The target is a phage tail protein from Flavobacteriaceae.

Target sequence: MRIKIGTNEVYHETDATLNWQREFKEIASKDTTGVENTPGKSSWSLSSNAYARNAPGTENDLKAISDAGQSGVLVDVEFTDGVAGNVVFSGKAYIESFSVKSTNDETVTFDYSLKGNGVLMTGIAV

Starting nanobody, numbered sequentially along the chain: QVQLQESGGGLVQAGGSLRLSCAASGNILIIALMGWYRQAPGKERELVASITRGGNTNYADSVKGRFTISRDNAKNTVYLQMNSLKPEDTAVYYCAAERLRIDLGGFRVKYEPAYWGQGTQVTVSS

In silico complex, binder last:
């Protein structure tokens, strides 16, 4: 599904996927009545594919992602549909991978994945 | 948290040189870019020079060819070498550490200043 923002820009649909999970550790039972667990650490990841626009800001965005990924920077991430009142997820991540594809029509596309570091926060978009 | 320690300001004659230093400590992994801003009396704070963790530099047009920003990764310190100083360079110079933010709803990547030094005065006499 493609996203339009006004008449001047057209965003391609993103296949961004946010995964969150928590590990649990089983506690030894003191009697025969059943299994108890304690919550362990949580983790999250995000993958996205996107088309780069032929705007100067779009090209700078790819440069920033490449620089941060190759230098090991911990980045701030926000994931939302952009609608006020809907859920916003936010957290910190390393750039785990990226790939860049160029077409003969000068369209640049790229994929990237983020490895979450620490807690994933949930909020409401304003 | 990140703390920034600035040094190297002072009074210098026109045509002279100064070298500013800014050492970052604390959670340095979140710092994607460090830079220098300046603010003259009655004027807005403006970017002078910046350097990403990966080594990419950017300069204001007014200082290109005269100022050089560099980074010592082992010390988490950035330097601003200011040559051929002019009275117009007189200002309070602020070190800034900037984080990288990725907003996936509209696919925007942006550096954001998050930590500031207390500022150091540079005065260039004619």
């Amino acid at each position: 599904m493609r996203i339009k923002i006004g008449t001047n820009e057209v965003y391609h649909e993103t296949d961004a996927t946010l995964n969150w999970q928590r590990e649990f550790k089983e506690i030894a039972s003191k009697d025969t009545t059943g299994v108890e667990n304690t919550p362990g650490k949580s983790s999250w990841s995000l993958s996205s594919n996107a088309y780069a626009r032929n705007a100067p800001g779009t090209e700078n965005d790819l440069k920033a992602i490449s620089d941060a990924g190759q230098s090991g920077v911990l980045v701030d991430v926000e994931f939302t549909d952009g609608v006020a009142g809907n859920v916003v997820f936010s957290g910190k991540a390393y750039i785990e991978s990226f790939s860049v594809k160029s077409t003969n029509d000068e369209t640049v596309t790229f994929d990237y994945s983020l490895k979450g570091n620490g807690v994933l926060m949930t909020g409401i978009a304003v | 948290q990140v703390q920034l320690q600035e040094s190297g300001g002072g009074l210098v004659q026109a045509g002279g040189s100064l070298r500013l230093s800014c050492a970052a400590s604390g959670n340095i992994l979140i710092i994607a870019l460090m830079g220098w801003y300046r603010q003259a009396p009655g004027k807005e704070r403006e970017l002078v020079a910046s350097i990403t963790r990966g080594g990419n530099t950017n300069y204001a047009d007014s200082v290109k060819g005269r100022f050089t920003i560099s980074r010592d990764n082992a010390k988490n310190t950035v330097y601003l070498q200011m040559n051929s100083l002019k009275p117009e360079d007189t200002a309070v110079y602020y070190c800034a550490a900037e984080r990288l933010r990725i907003d996936l709803g509209g696919f925007r990547v942006k550096y954001e200043p998050a930590y500031w030094g207390q500022g150091t005065q540079v005065t260039v006499s004619s």

All structures and outcomes here are predictions from a model, and none has been checked by experiment.

What happens when the nanobody changes L to R at position 29, G to S at position 106 and Y to W at position 111? L29 shares a backbone hydrogen bond with target L74, G106 has no lasting contact, and Y111 rests on target A64.

The modelled interaction gets far weaker, so the starting nanobody remains the incumbent, the best design so far. The variant cannot be placed reliably on the target, and no single mutation can be blamed.

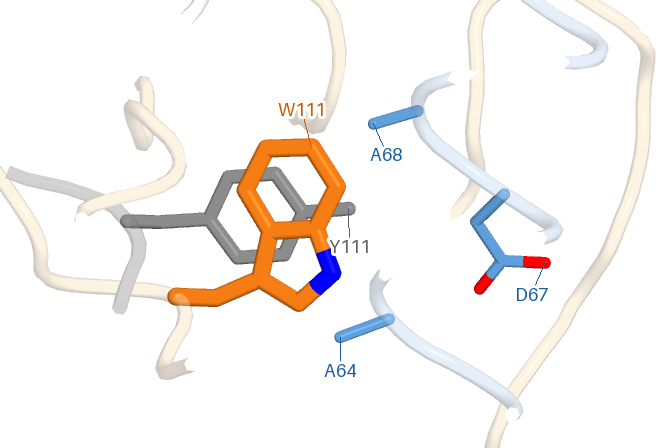
Y to W at position 111 near target A64, D67 and A68, with the old side chain gray, the new one orange and target residues blue. The close-ups each come from a single predicted structure, whose polar contacts are dashed; some don't hold up in repeat predictions, and the text doesn't count them.

How does the binder fare with N to L at position 56 and Y to G at position 111? N56 lies against target K63 and hydrogen-bonds to target D67, while Y111 touches target A64.

It is a much poorer predicted binder, and the incumbent stays. No dependable binding arrangement emerges. Leucine's side chain cannot hydrogen-bond and glycine has no ring to pack, so either loss may matter.

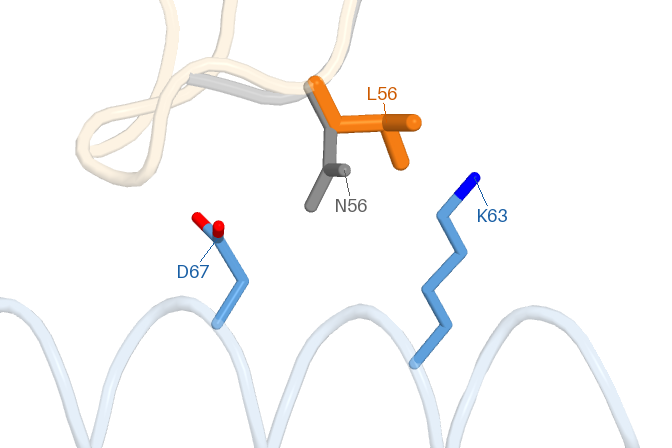
N to L at position 56, overlaid on the incumbent's pose beside target K63 and D67.

What follows from L to P at position 29 and V to P at position 109? L29 bonds to the backbone of target L74, and V109 sits against target D61 and I65.

This design is far less likely to bind, by the model, and is dropped. Its placement is uncertain, but proline restricts the backbone and lacks an amide hydrogen, which could disturb either loop.

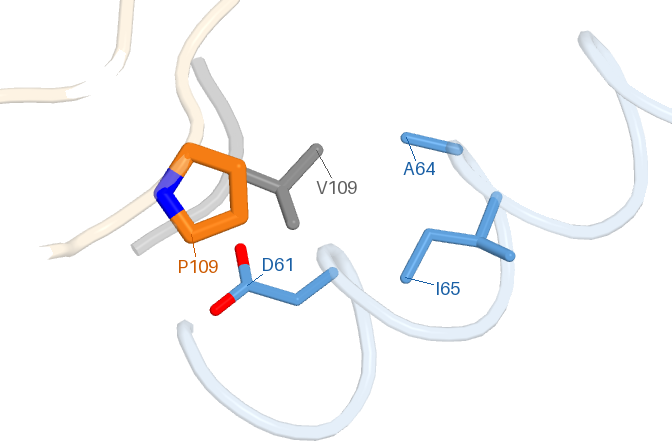
V to P at position 109, overlaid on the incumbent's pose beside target D61, A64 and I65.

What does D to M at position 103 do on its own? In the binder's CDR3 loop, D103 lies near target E78, which is also negatively charged.

The modelled interaction gets stronger, and this design becomes the incumbent. M103 only grazes E78, but binder L104 gains a backbone hydrogen bond with target T80, and binder F107 meets target A50 and D61. Removing the charge repulsion probably lets the loop settle closer.

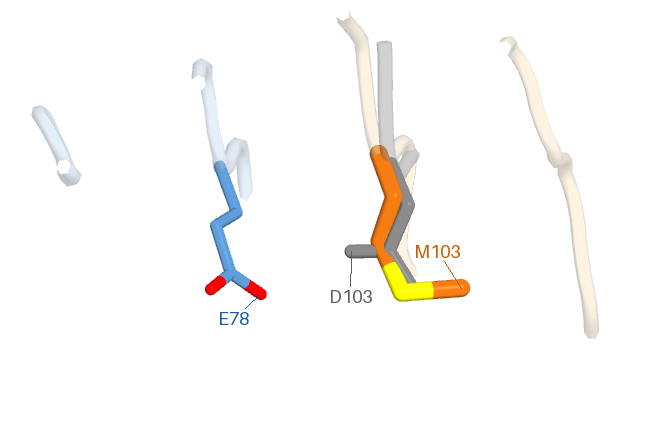
D to M at position 103, beside target E78.

What comes of E to A at position 98, G to P at position 105 and G to V at position 106? Binder E98 and G106 have no consistent partners, and G105 only brushes target F79, T80 and D81.

The design is predicted to bind more tightly, and all three mutations carry forward. P105 presses against target T80, V106 grazes it, and A98 still has no steady contact. Replacing flexible glycines may stabilize the loop, though the contributions cannot be separated.

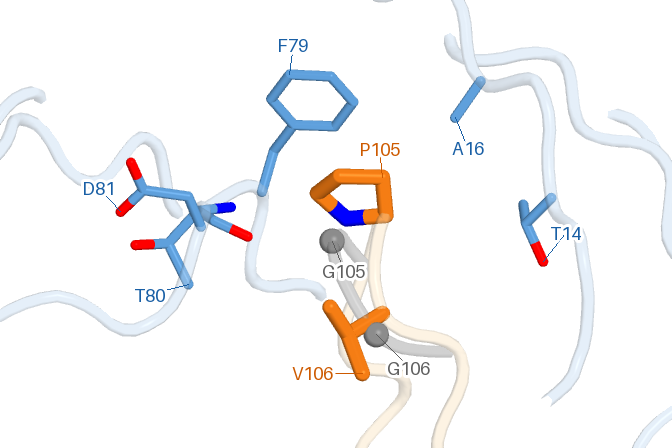
G to P at position 105 and G to V at position 106, near target T14, A16, F79, T80 and D81.

How does N to D at position 56 affect the design? Binder N56 touches target K63 and hydrogen-bonds to target D67.

Predicted binding is about the same, so the incumbent keeps N56. D56 forms a salt bridge with K63 but gives up the bond to D67, and binder L104 loses its packing against target F79. The gain and losses plausibly cancel.

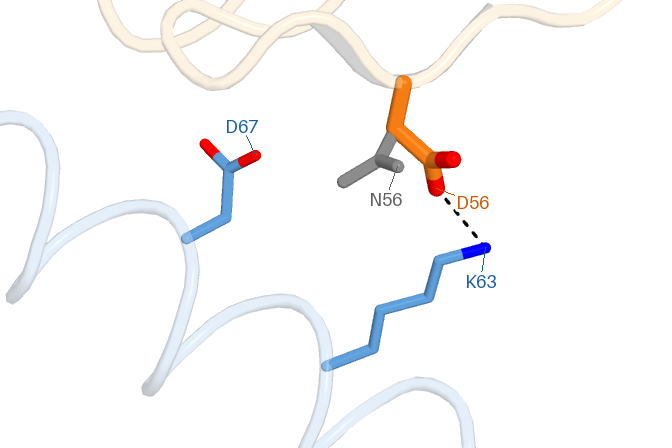
N to D at position 56, beside target K63 and D67.

What is the effect of I to V at position 30 and F to L at position 107? Binder I30 leans on target L74, and F107 contacts target H12, D61, F110 and Y112.

The modelled interface improves, giving a new incumbent. V30 still touches L74, while L107 trades target H12 for I65 and keeps the other partners. Leucine may fit this partly hydrophobic patch better than a rigid ring, although V30 could also contribute.

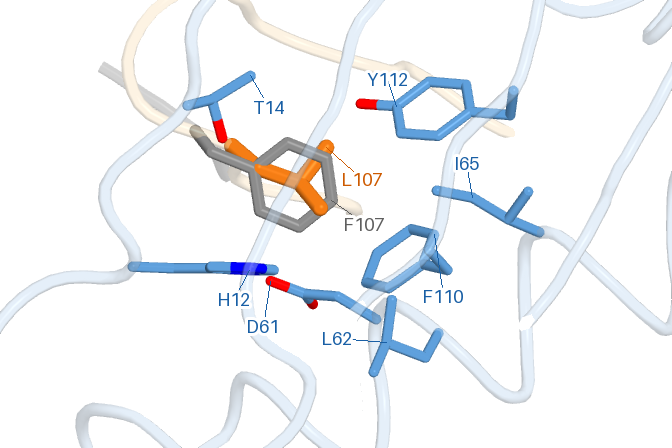
F to L at position 107, among target residues including H12, D61, I65, F110 and Y112.

Where do G to I at position 55 and L to G at position 104 lead? Binder G55 skims target D67. L104 touches target L46 and shares backbone hydrogen bonds with target E78 and T80.

The result is a better predicted binder and takes over as incumbent. I55 hardly contacts D67, and G104 keeps the backbone bonds while losing L46. Binder R101, I102 and L107 gain packing against target D76, I95 and A50, respectively. Less bulk at 104 may let its neighbours seat better, but neither mutation is tested alone.

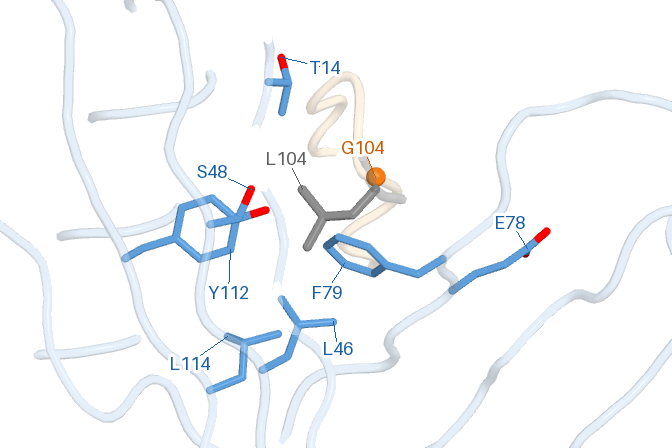
L to G at position 104, near target residues including L46, E78, F79 and Y112.

What happens with L to E at position 29, L to V at position 100 and I to W at position 102? Binder L29 bonds to the backbone of target L74. L100 touches target A64 and V75, I102 touches target V75 and I95, and between them they pair with the target backbone at D76 and E78.

The modelled interface deteriorates sharply, and the incumbent stands. The backbone bonds survive and E29 packs against L74, but V100 loses A64. W102 reaches target residues including L46, F79 and Y112, while binder L107 loses target A50 and binder V109 its hydrogen bond to target D61. Despite its new contacts, tryptophan may displace the loop, though the other mutations could share the blame.

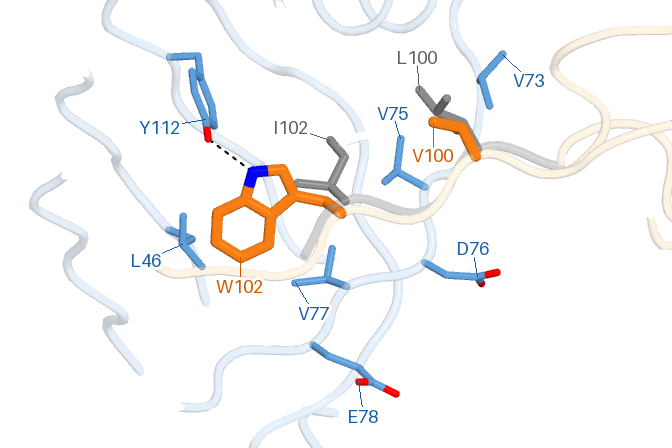
I to W at position 102 and L to V at position 100, near target residues including L46, V75, D76, E78 and Y112.

How do R to L at position 99 and G to D at position 104 play out? Binder R99 forms a salt bridge with target D76 and lies near the positive target K92. G104 bonds to the backbone of target E78 and T80.

The design is predicted to bind far more weakly and is set aside. L99 scarcely reaches D76. D104 keeps the backbone bonds and touches target F79, but other CDR3 contacts with target D61, I65 and I95 are lost. The missing salt bridge and a new negative charge near E78 are both plausible causes.

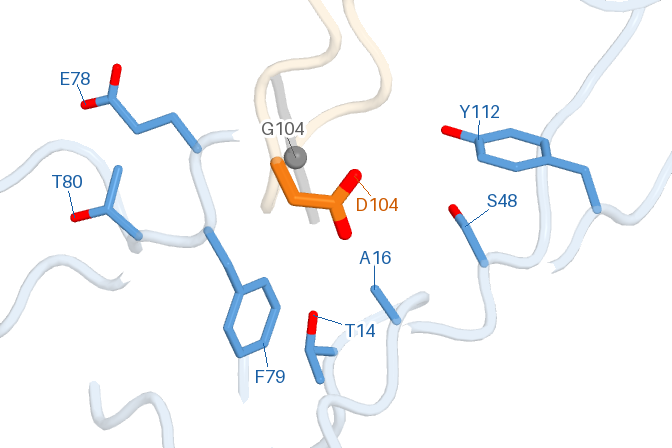
G to D at position 104, near target residues including E78, F79 and T80.

What results from L to R at position 100 and P to L at position 105? Binder L100 rests on target A64 and V75 and bonds to the backbone of D76. P105 lies against target M1, F79 and T80.

By the model, binding becomes much less likely, and neither mutation is kept. There is no trustworthy complex to inspect. Arginine may bring a charge into a nonpolar site, and losing proline may loosen the loop.

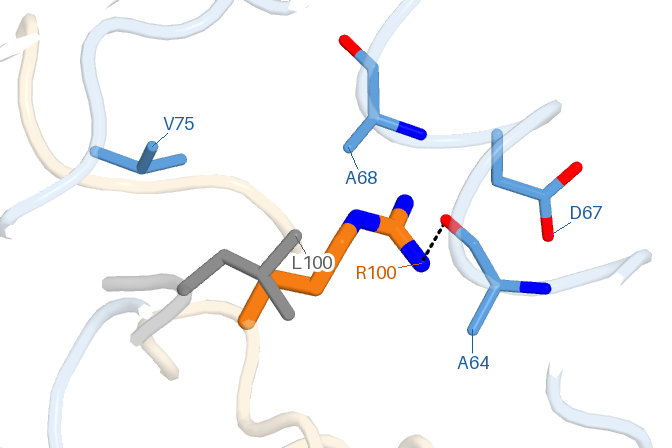
L to R at position 100, near target A64, D67, A68 and V75.

What about G to L at position 104 with V to P at position 109? Binder G104 pairs with the backbone of target E78 and T80. V109 touches target D61 and I65, and its backbone hydrogen-bonds to D61.

The modelled interaction gets weaker, leaving the incumbent in place. L104 adds contacts with target L46, F79 and Y112. P109 touches target D61 and A64 but loses I65 and the hydrogen bond. Binder L100 and I102 also lose target A64 and I95, respectively, suggesting that one or both mutations shift the loop.

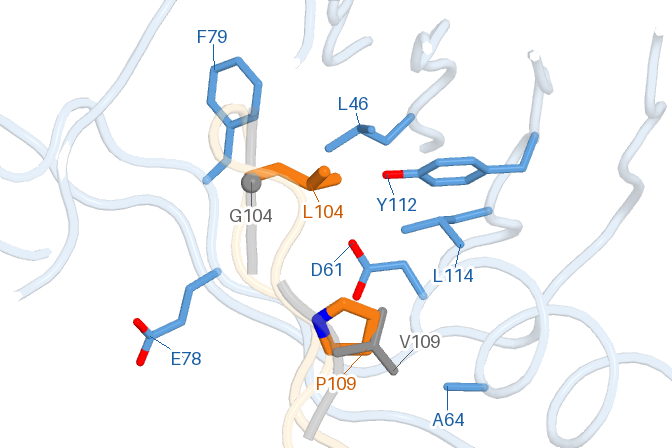
G to L at position 104 and V to P at position 109, near target residues including L46, D61, A64, F79 and Y112.

What does R to D at position 53 do by itself? In the binder's CDR2 loop, R53 lies across target S71 and V73.

It yields a far poorer predicted binder, so the incumbent retains R53. D53 touches and hydrogen-bonds to S71 but loses V73. Binder A32 also loses V73, and binder T52 and G54 lose their hydrogen bonds to target D67. Arginine's long side chain probably supports this region, whereas aspartate is short and may be repelled by D67.

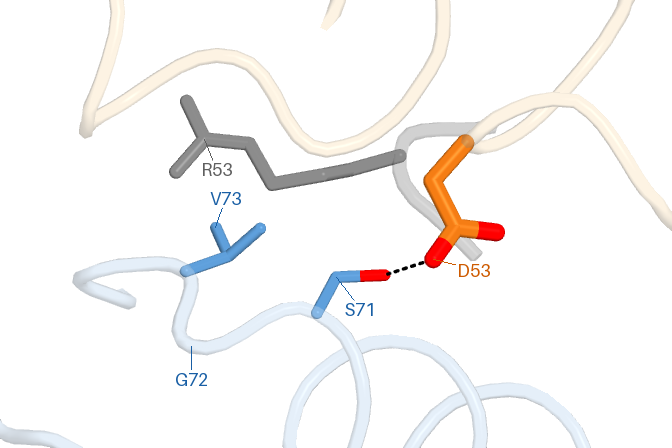
R to D at position 53, beside target S71, G72 and V73.

How does the design respond to R to H at position 53 and V to M at position 106? Binder R53 contacts target S71 and V73, and V106 contacts target I3.

The modelled interface deteriorates, and the incumbent holds. M106 exchanges I3 for a backbone hydrogen bond to target Y51, and H53 keeps only S71. CDR3 gains some packing, but binder V30 and A32 lose target L74 and V73, and binder G54 loses its bond to target D67. The resemblance to the aspartate design suggests that arginine's reach matters, though M106 may play a part.

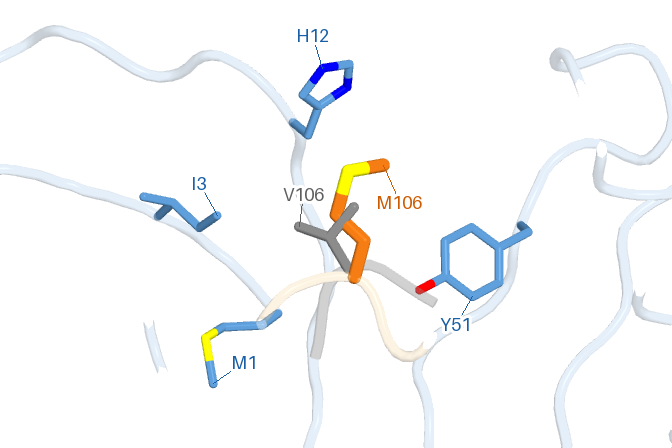
V to M at position 106, near target M1, I3, H12 and Y51.

What follows from G to N at position 104 and V to H at position 109? Binder G104 makes backbone bonds with target E78 and T80, while V109 bonds to target D61 and packs against it and I65.

This design is predicted to bind more weakly and is not adopted. N104 adds contact with target L46 and a hydrogen bond to target Y112. H109 bonds to D61 and touches target N60 and A64, but leaves I65. Binder V30, L100 and I102 lose target L74, A64 and I95, respectively, so the new polar contacts may not repay the lost hydrophobic packing.

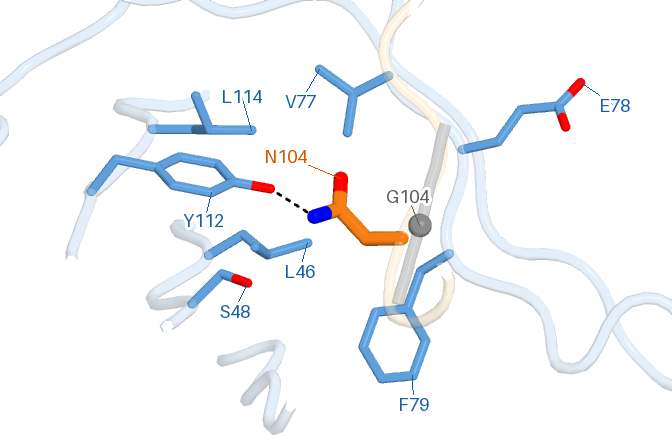
G to N at position 104, near target residues including L46, E78, F79 and Y112.

The best design overall is the remaining incumbent, predicted to bind far more tightly than the start, with a confidently modelled interface. It carries V30, I55, A98, M103, G104, P105, V106 and L107.

Its sequence: QVQLQESGGGLVQAGGSLRLSCAASGNILVIALMGWYRQAPGKERELVASITRGINTNYADSVKGRFTISRDNAKNTVYLQMNSLKPEDTAVYYCAAARLRIMGPVLRVKYEPAYWGQGTQVTVSS

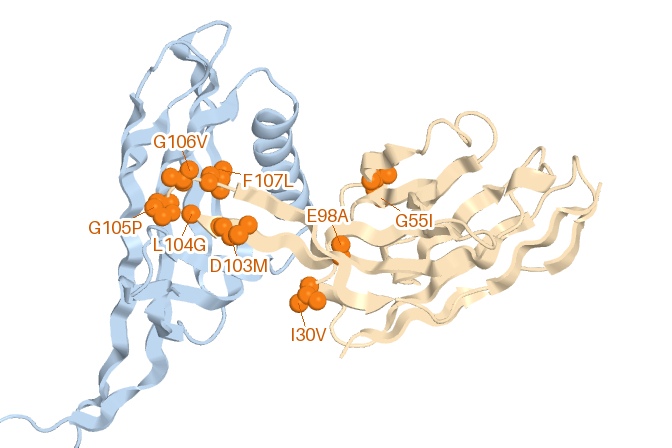
The whole final complex, with the target pale blue, the binder pale orange and side chains that differ from the start as orange spheres.

The predictions favor a binder whose CDR3 backbone, at positions 100, 102 and 104, pairs with the target strand at D76, E78 and T80. Medium-sized hydrophobic side chains suit binder positions 100, 102, 107 and 109, covering target A64, I65, V75, I95 and F110. Arginines at binder positions 99 and 101 complement the strand's acidic residues, and a neutral residue at 103 is preferred to aspartate. Glycine, proline and valine at 104 to 106 are favored too, although each arrives alongside other mutations. Outside CDR3, the model favors keeping binder L29's backbone bond to target L74, the long R53 against target S71 and V73, and hydrogen bonds from CDR2 to target D67.

The clearest thing to avoid is aspartate at binder position 53 or 103. Designs with several mutations also caution against a charge at 29 or 100, tryptophan at 102, a side chain at 104, proline or histidine at 109, and replacing R99 or Y111. Extra contacts at one residue tend not to improve predicted binding when its neighbours lose their packing.